# Designing a minibinder against a bS18 acetyltransferase

A glutamate sits on a strand in the middle of this site, with two more glutamates nearby and hydrophobic side chains around them. The target is a ribosomal protein bS18-alanine N-acetyltransferase from Rhodobacterales, and the 92-residue binder meets it mainly through its first and fourth helices. All structures and binding outcomes here come from computational prediction, and none is measured experimentally.

Target sequence: MTPEALAALTHRAYRHLTPWSAAQFSQSLSNPHSLLATTEHAFVLGQIIVDEAEILALATDPDRQRTGEASRALTAFHTQAAARGATRVFLEVAAANDAARAFYSGQGYTRVGLRRAYYPRPDGTRDDAVIMSRSLP

Starting binder: QNEDNFWKYRDIEIVRKHIKKKSSRDDYKKAKKELDKFKKKVKRNDDLTEEDVLEELRKILEKYMDPEDGKKLLKQMMERLEYRQMFQGIFQ

Co-folded model of the target and the binder:
């Protein structure tokens, strides 16, 4: 999937965030510690430092959400991260993002931390960041 | 308010593992003592930011491992922090 395709998908999928441009995706992907896993209609972008992976973004085409594309992209990310030496995956998710939290819980992630009042909200309040993790095989 | 120490502890552990793998046993023993002491300071001090933690870890990397390898790791960790602040997780 090209940076242009990633940007287009993110623009359609993200309803509450400013989507990255193709240039921002291209710049991120030039970093040697970045990892991108894709399916036809979903992606997972993360980074691997030493033996730890962190997921930075996951998006699925909103027209393809019931096809298991997000789960397959995430499985591909886990496989590729493990092949590069990662033994755990970490991520942050807004506490109010119930759908994302449920998705990751279903993928074997558990809550391991909290950062209070981290994410700004449109109404001027701030949301907590829930930190989730799982082991890799 | 942003006083969760989770990422700070992960940062310290990444540096410890890297020094253990890449430095002499003697340098690792010294580095581990400093890292353990610093972790206790982080636990007791709610005012330290993750940026403050990375700055102290920079000094420890400079003491106990190859300068270019230490700079490379720190750059990767700083970039991870920056990207985490730009993304708010997750999917639709």
């Amino acid at each position: 999937m090209t940076p242009e395709a990633l940007a287009a998908l993110t623009h359609r999928a993200y309803r509450h965030l400013t989507p990255w441009s193709a240039a921002q995706f291209s710049q991120s992907l030039s970093n040697p510690h970045s990892l991108l896993a894709t399916t036809e209609h979903a992606f997972v972008l993360g980074q691997i430092i030493v033996d730890e992976a962190e997921i930075l973004a996951l998006a699925t085409d909103p027209d393809r959400q019931r096809t298991g594309e997000a789960s397959r992209a995430l499985t591909a990310f886990h496989t590729q991260a493990a092949a590069r030496g990662a033994t755990r995956v970490f991520l942050e998710v807004a506490a109010a993002n119930d759908a994302a939290r449920a998705f990751y819980s279903g993928q074997g992630y558990t809550r391991v931390g909290l950062r209070r009042a981290y994410y700004p909200r449109p109404d001027g309040t701030r949301d907590d960041a829930v930190i989730m993790s799982r082991s890799l095989p | 308010q942003n006083e969760d120490n989770f990422w700070k502890y992960r940062d310290i552990e990444i540096v410890r593992k890297h020094i253990k793998k890449k430095s002499s046993r003697d340098d690792y023993k010294k580095a581990k003592k400093e890292l353990d002491k610093f972790k206790k300071k982080v636990k007791r001090n709610d005012d330290l930011t993750e940026e403050d933690v990375l700055e102290e870890l920079r000094k420890i990397l400079e003491k106990y491992m190859d300068p270019e390898d230490g700079k490379k790791l720190l750059k990767q960790m700083m970039e991870r922090l920056e990207y985490r602040q730009m993304f708010q997780g997750i999917f639709q």

Every mutation is in the binder, and each mutant is compared with the working design, the best so far.

## Helix 4 and the central glutamates

The first mutant is Q76F+E79D+R84Q. Binder Gln76 rests on the target's His33 and Ile49, Glu79 grazes its Asn31, and Arg84 forms a salt bridge with its Glu54. The mutant is predicted to bind much worse. Phe76 gains neighbours, but Asp79 has no steady partner and Gln84 drops the salt bridge. The missing charge beside the target's glutamates is a plausible cause.

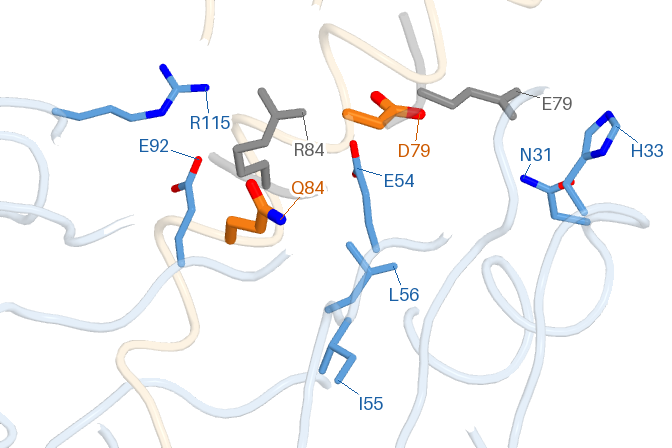
R84Q and E79D near the target's Asn31, Glu54 and Glu92, with old side chains gray, new ones orange and target residues blue. Here and below, any dashes link polar atoms that lie close in one sampled model; the text counts only contacts that most of the models share.

M77S+E79P+R84W changes the same two polar positions along with Met77, which leans on the target's Ile49. Predicted affinity falls sharply. The binder shifts, and all three new residues make only glancing contact. Tryptophan cannot replace the salt bridge, and proline may disturb the helix.

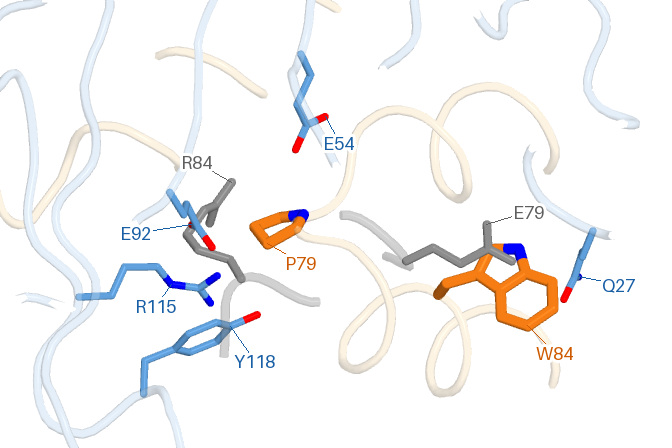
R84W and E79P near the target's Gln27 and Glu54, with the old binder overlaid on the new pose.

In N2F+D4P+E79Q+Q88E, binder Asn2 and Glu79 start with marginal contacts, Asp4 hydrogen-bonds to the backbone of target Leu114, and Gln88 touches target Tyr119. Predicted binding is about the same, so the starting design stays. In a shifted pose, Phe2, Pro4 and Glu88 meet the target's Arg111, Arg116 and Leu17, respectively. These gains may offset weaker anchoring by binder Trp7.

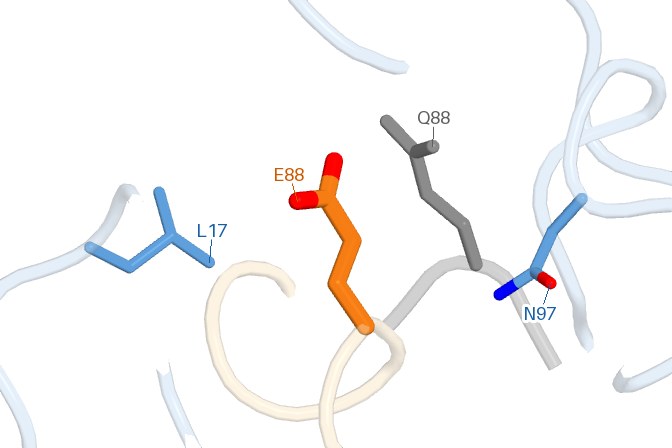
Q88E with the target's Leu17 and Asn97, the old binder superimposed on the new pose.

D4A+R10S+F87L shortens Asp4, Arg10, which pairs with the target's Glu52, and Phe87, which lies against its Trp20, Leu56 and Ala57. The result is a large predicted loss. Ser10 offers Glu52 only a hydrogen bond, Leu87 keeps only Trp20, and Ala4 hardly reaches the target. Lost charge and lost packing could both contribute.

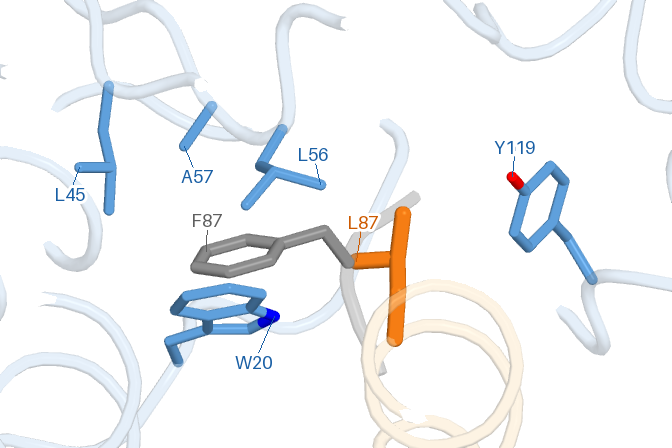
F87L beside the target's Trp20, Leu56 and Ala57.

## The C-terminal end and its neighbours

Q76M+Q85E+F91Q alters Gln76, next to the target's His33 and Ile49; Gln85, just brushing its Tyr118; and Phe91, set among its Leu58, Ala99, Ala100 and Phe103. The modelled interface improves, and this becomes the working design. Met76 keeps the same partners, Glu85 forms a salt bridge with target Arg115, and Gln91 moves to the target's Tyr14, Leu17 and Asn97. The new charge pair may help, though no mutation is tested alone.

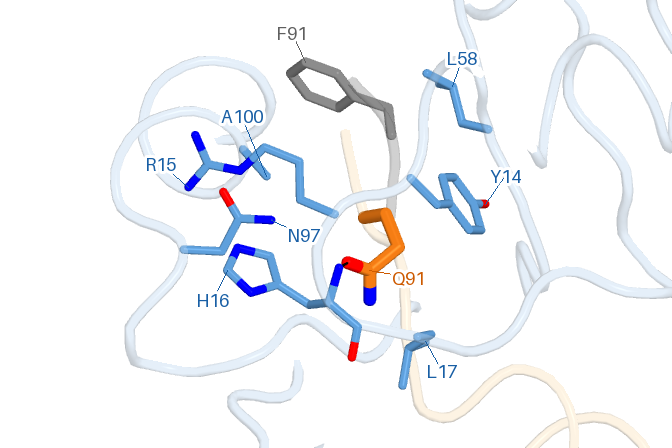
F91Q among the target's Tyr14, Leu17, Leu58 and Asn97.

Next comes M76F+R80L+Q92V. Binder Met76 covers the target's His33 and Ile49, Arg80 bridges its Glu52 and Glu54, and Gln92 hydrogen-bonds to its Thr60. This mutant is predicted to bind more weakly. Phe76 leaves Ile49, and Val92 finds the target's Ala100 and Phe103. Leu80 still fills its space but cannot pair with either glutamate, which probably costs more than the added packing returns.

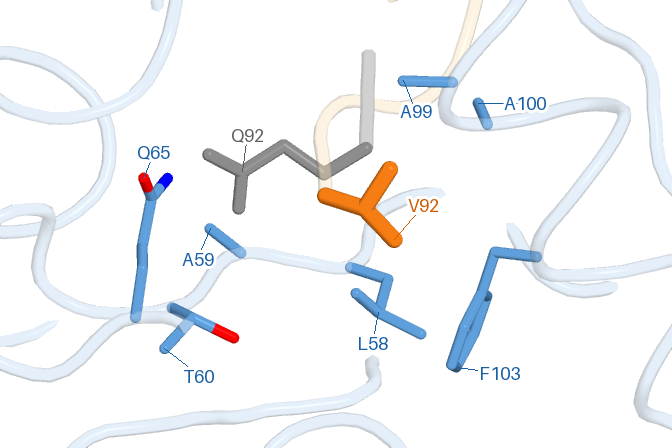
Q92V near the target's Thr60, Gln65, Ala100 and Phe103.

R84K+E85H+Q92Y replaces the binder residues paired with target Glu54 and Arg115, plus the terminal glutamine beside target Thr60. The modelled interface deteriorates badly. Lys84 bonds through backbone to target Tyr118, both salt bridges disappear, and Tyr92 settles by target Phe103. Positive charge alone seems insufficient at 84, where arginine's reach and broad guanidinium group may matter.

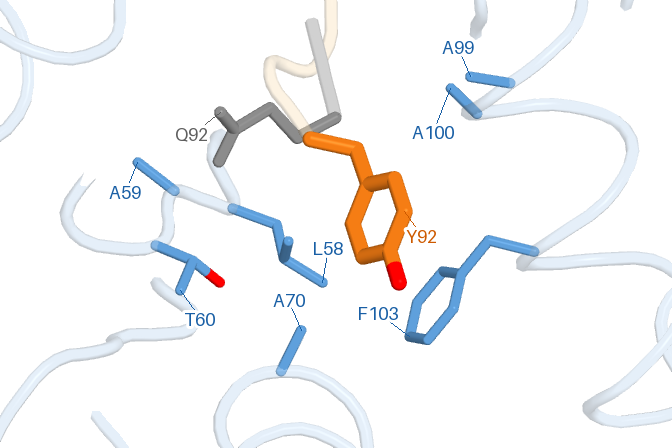
Q92Y near the target's Ala70, Ala99 and Phe103.

F6V+W7H+Q88K+F91Q's successor at position 91, Q91R, together change both ends of the binder. Phe6 and Trp7 cover the target's Phe90 and Ile131, with Trp7 also bonding to its Glu92; Gln88 touches its Leu17 and Tyr119, and Gln91 its Tyr14 and Leu17. The mutant is predicted to bind better, and all four mutations are carried forward. Val6 and His7 retain Ile131, and His7 preserves the hydrogen bond. Lys88 lies along the target's Tyr118 and Tyr119, Arg91 pairs with Glu92, and binder Arg10 now reaches Glu54 as well as Glu52. Better pairing with the glutamates may explain the gain.

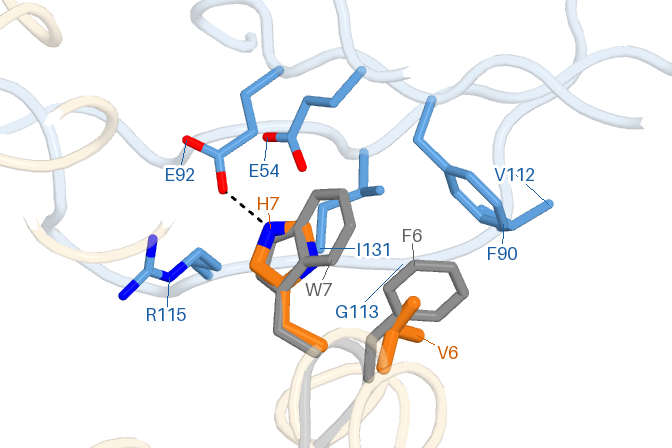
W7H and F6V against the target's Phe90, Glu92, Val112 and Ile131.

## Helices 1 and 4 around the acidic hairpin

R10L+L73I+E79R+R91A changes Arg10 and Arg91, which between them pair with all three target glutamates; Leu73, at the fringe of target Ile49; and Glu79, now hydrogen-bonded to target Asn31. Predicted affinity drops steeply. Leu10 retains only packing, Ala91 and Ile73 make little contact, and Arg79 loses the hydrogen bond. Binder Arg80 also releases Glu52, so a weakened charge network is the likely reason.

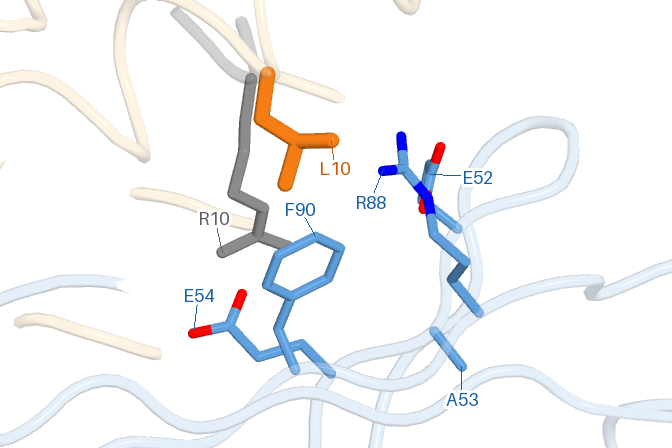
R10L beside the target's Glu52, Glu54 and Phe90.

R10V+L73F+M76E+M77Y combines a change at the bridging Arg10 with changes to Leu73, Met76 and Met77, all near target Ile49. The predicted loss is large. No reliable pose emerges, so contacts cannot explain it.

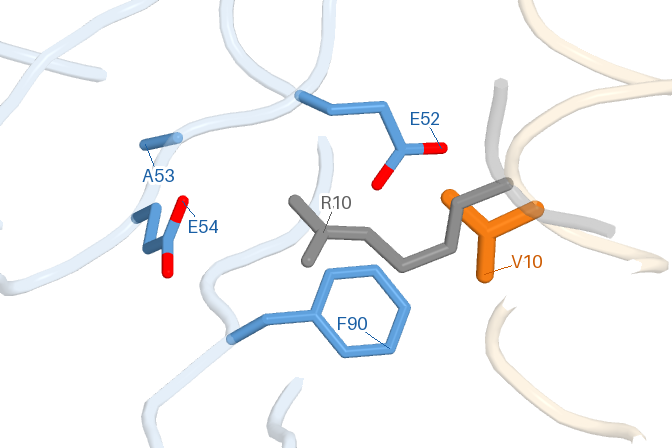
R10V with the target's Glu52, Glu54 and Phe90.

In I14T+E79F+K88R, the outgoing Ile14 sits on the target's Ile49, Val50 and Glu52, Glu79 bonds to its Asn31, and Lys88 lies along its Tyr118 and Tyr119. The mutant is predicted to bind worse. The pose moves, Thr14 keeps only Val50, and Phe79 and Arg88 touch little. Reduced hydrophobic cover may contribute.

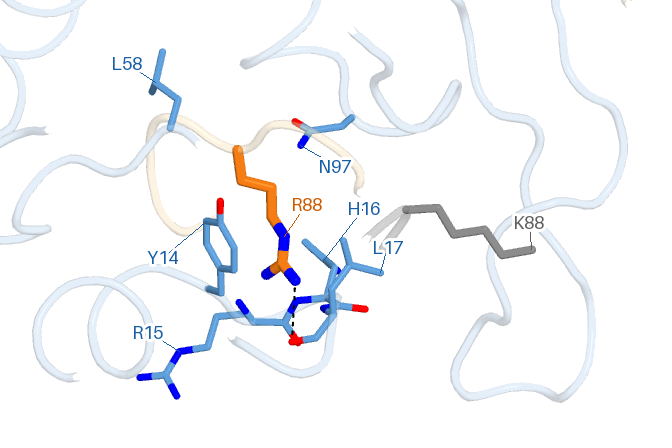
K88R near the target's Tyr14 and Leu17, with the old binder overlaid on the new pose.

L54I+E79F+K88R repeats two of those mutations, keeps Ile14 and changes binder Leu54, which has no steady target contact. Predicted affinity again falls. Phe79 now nestles against the target's Trp20 and Leu56, and Arg88 meets its Tyr119, but the binder shifts and its His7 loses target Glu92. The shared pair is the likely culprit in both mutants, although its members are not separated.

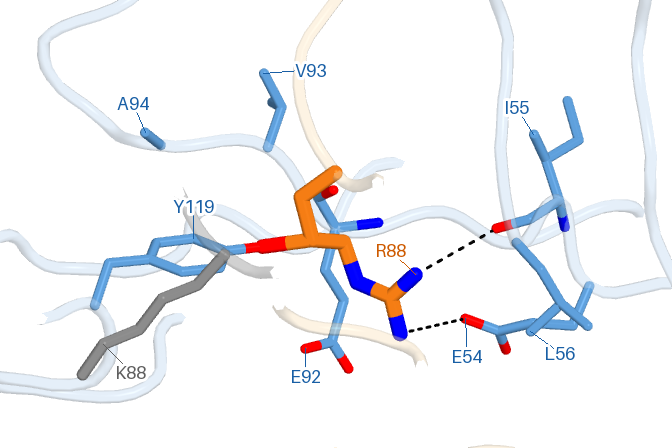
K88R near the target's Glu92 and Tyr119, the old binder superimposed on the new pose.

E79N+R84Y+K88I replaces the binder's partners for target Asn31, Glu54 and the Tyr118–Tyr119 pair. Binding is predicted to be far weaker. Tyr84 contacts the target's Glu92 and Tyr119, while Asn79 and Ile88 scarcely engage in the shifted pose. An aromatic ring apparently cannot make up for the salt bridge to Glu54.

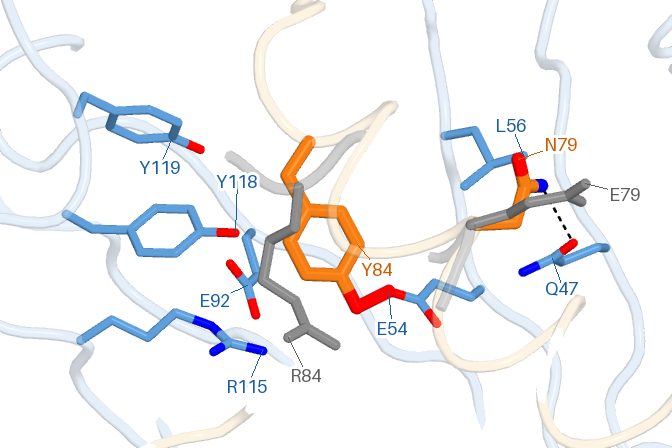
R84Y and E79N near the target's Gln47, Glu54 and Tyr119, with the old binder overlaid on the new pose.

M77F+R84Y+R91S changes Met77, now only grazing target Ile49, and the arginines paired with target Glu54 and Glu92. The modelled interface deteriorates severely. Tyr84 rests on target Tyr118, Phe77 and Ser91 contribute little, and the binder again slides, separating its His7 from Glu92. The recurring loss of Arg84 suggests that it helps hold the pose.

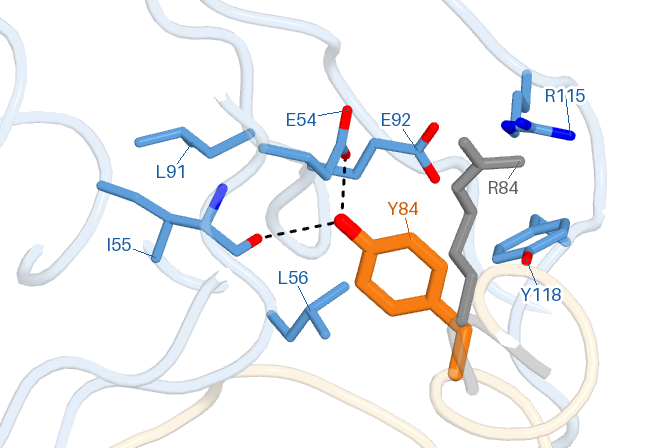
R84Y among the target's Glu54, Glu92 and Tyr118.

R10F+I14Y+G89A puts rings in place of Arg10 and Ile14, both facing the hairpin around target Val50, and adds a methyl at Gly89, near target Leu17. A large predicted loss follows. Phe10 keeps target Phe90 and Tyr14 keeps target Ile49 and Val50, but neither engages Glu52; Ala89 stays peripheral. Bulk seems a poor substitute for charge here.

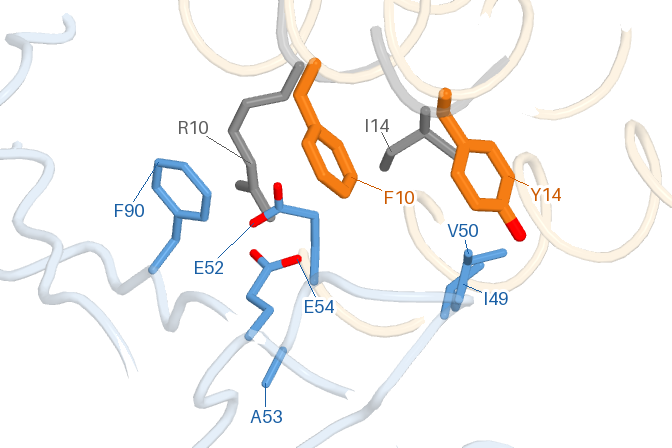
R10F and I14Y facing the target's Ile49, Val50, Glu52 and Phe90.

H7L+I14R+M86I alters the binder's hydrogen bond to target Glu92, its cover over target Val50, and a slight contact with target Trp20. The mutant is predicted to bind much more weakly. Leu7 keeps its neighbours but cannot make the hydrogen bond, and Ile86 remains marginal. Arg14 reaches target Glu54, yet the pose shifts and binder Arg80 loses target Glu52. Extra positive charge may simply compete with existing pairs.

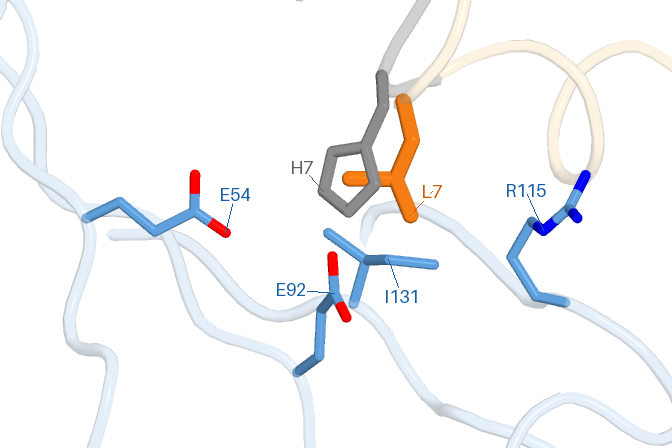
H7L with the target's Glu92, Arg115 and Ile131.

## The termini and the central site

In D4L+R91V+Q92N, binder Asp4 starts paired with target Arg116, Arg91 with target Glu92, and Gln92 beside the target's Ala94, Asn97 and Tyr119. Predicted affinity is essentially unchanged, and the working design stands. Leu4 lies against the target's Leu114 and Arg116, Val91 finds its Tyr104, and Asn92 its Tyr14. These two salt bridges appear replaceable, so losing Arg91 need not explain the earlier declines.

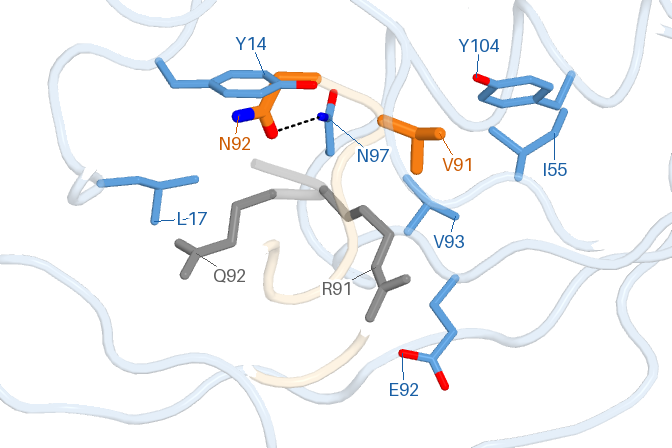
R91V and Q92N near the target's Tyr14, Glu92 and Tyr104.

R10Q+R84L+Q92Y removes two arginines that share target Glu54, along with the glutamine beside target Asn97. The mutant is predicted to bind far worse. Gln10 hydrogen-bonds to target Glu52, Leu84 sits against target Glu54 and Leu56, and Tyr92 makes only faint contact. Neutral side chains probably leave the glutamates covered without enough compensating charge.

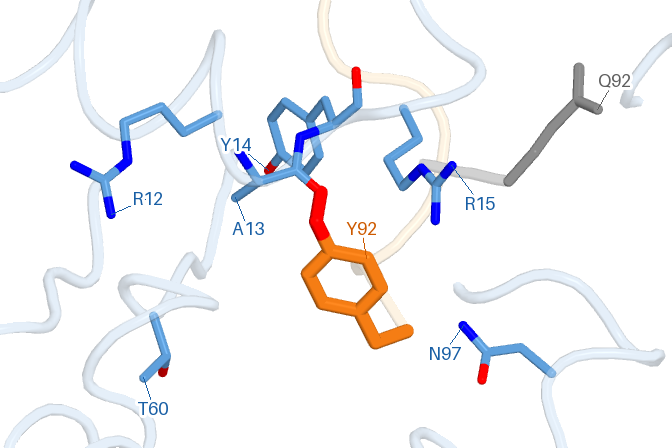
Q92Y near the target's Tyr14 and Asn97, with the old binder overlaid on the new pose.

## What the target wants

The best design carries F6V+W7H+Q76M+Q85E+Q88K+F91R relative to the start. It is predicted to bind better than the starting binder, with a confidently modelled interface.

Final binder: QNEDNVHKYRDIEIVRKHIKKKSSRDDYKKAKKELDKFKKKVKRNDDLTEEDVLEELRKILEKYMDPEDGKKLLKMMMERLEYREMFKGIRQ

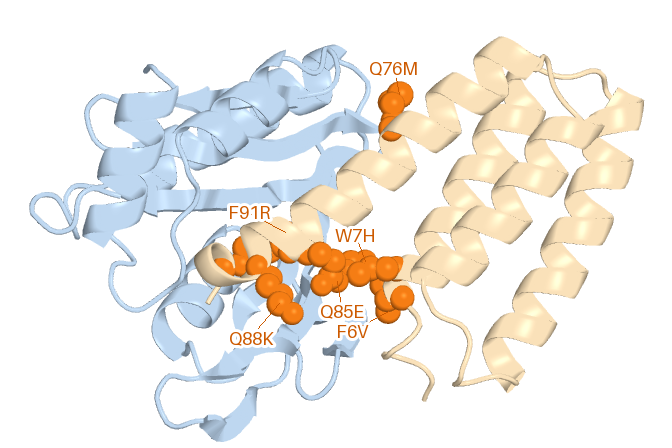
The final complex, with the target pale blue, the binder pale orange and side chains that differ from the start as orange spheres.

The predictions favor arginines at binder positions 10, 80 and 84, facing the target's Glu52 and Glu54. Every mutant replacing one has weaker predicted binding, even with lysine at 84, although other mutations always come along.

Around that core, they favor a hydrogen-bonding ring at binder position 7 for target Glu92, hydrophobic Ile14 and Met76 by target Ile49, and aromatic Phe87 against target Trp20. Binder Tyr83, never mutated, contacts the target's Asn31 and Leu56. Glu79 and Lys88 are best not swapped together for phenylalanine and arginine, while positions 4, 91 and 92 accept varied chemistry in some combinations. Above all, the predictions argue against trading the central salt bridges for neutral or bulky side chains.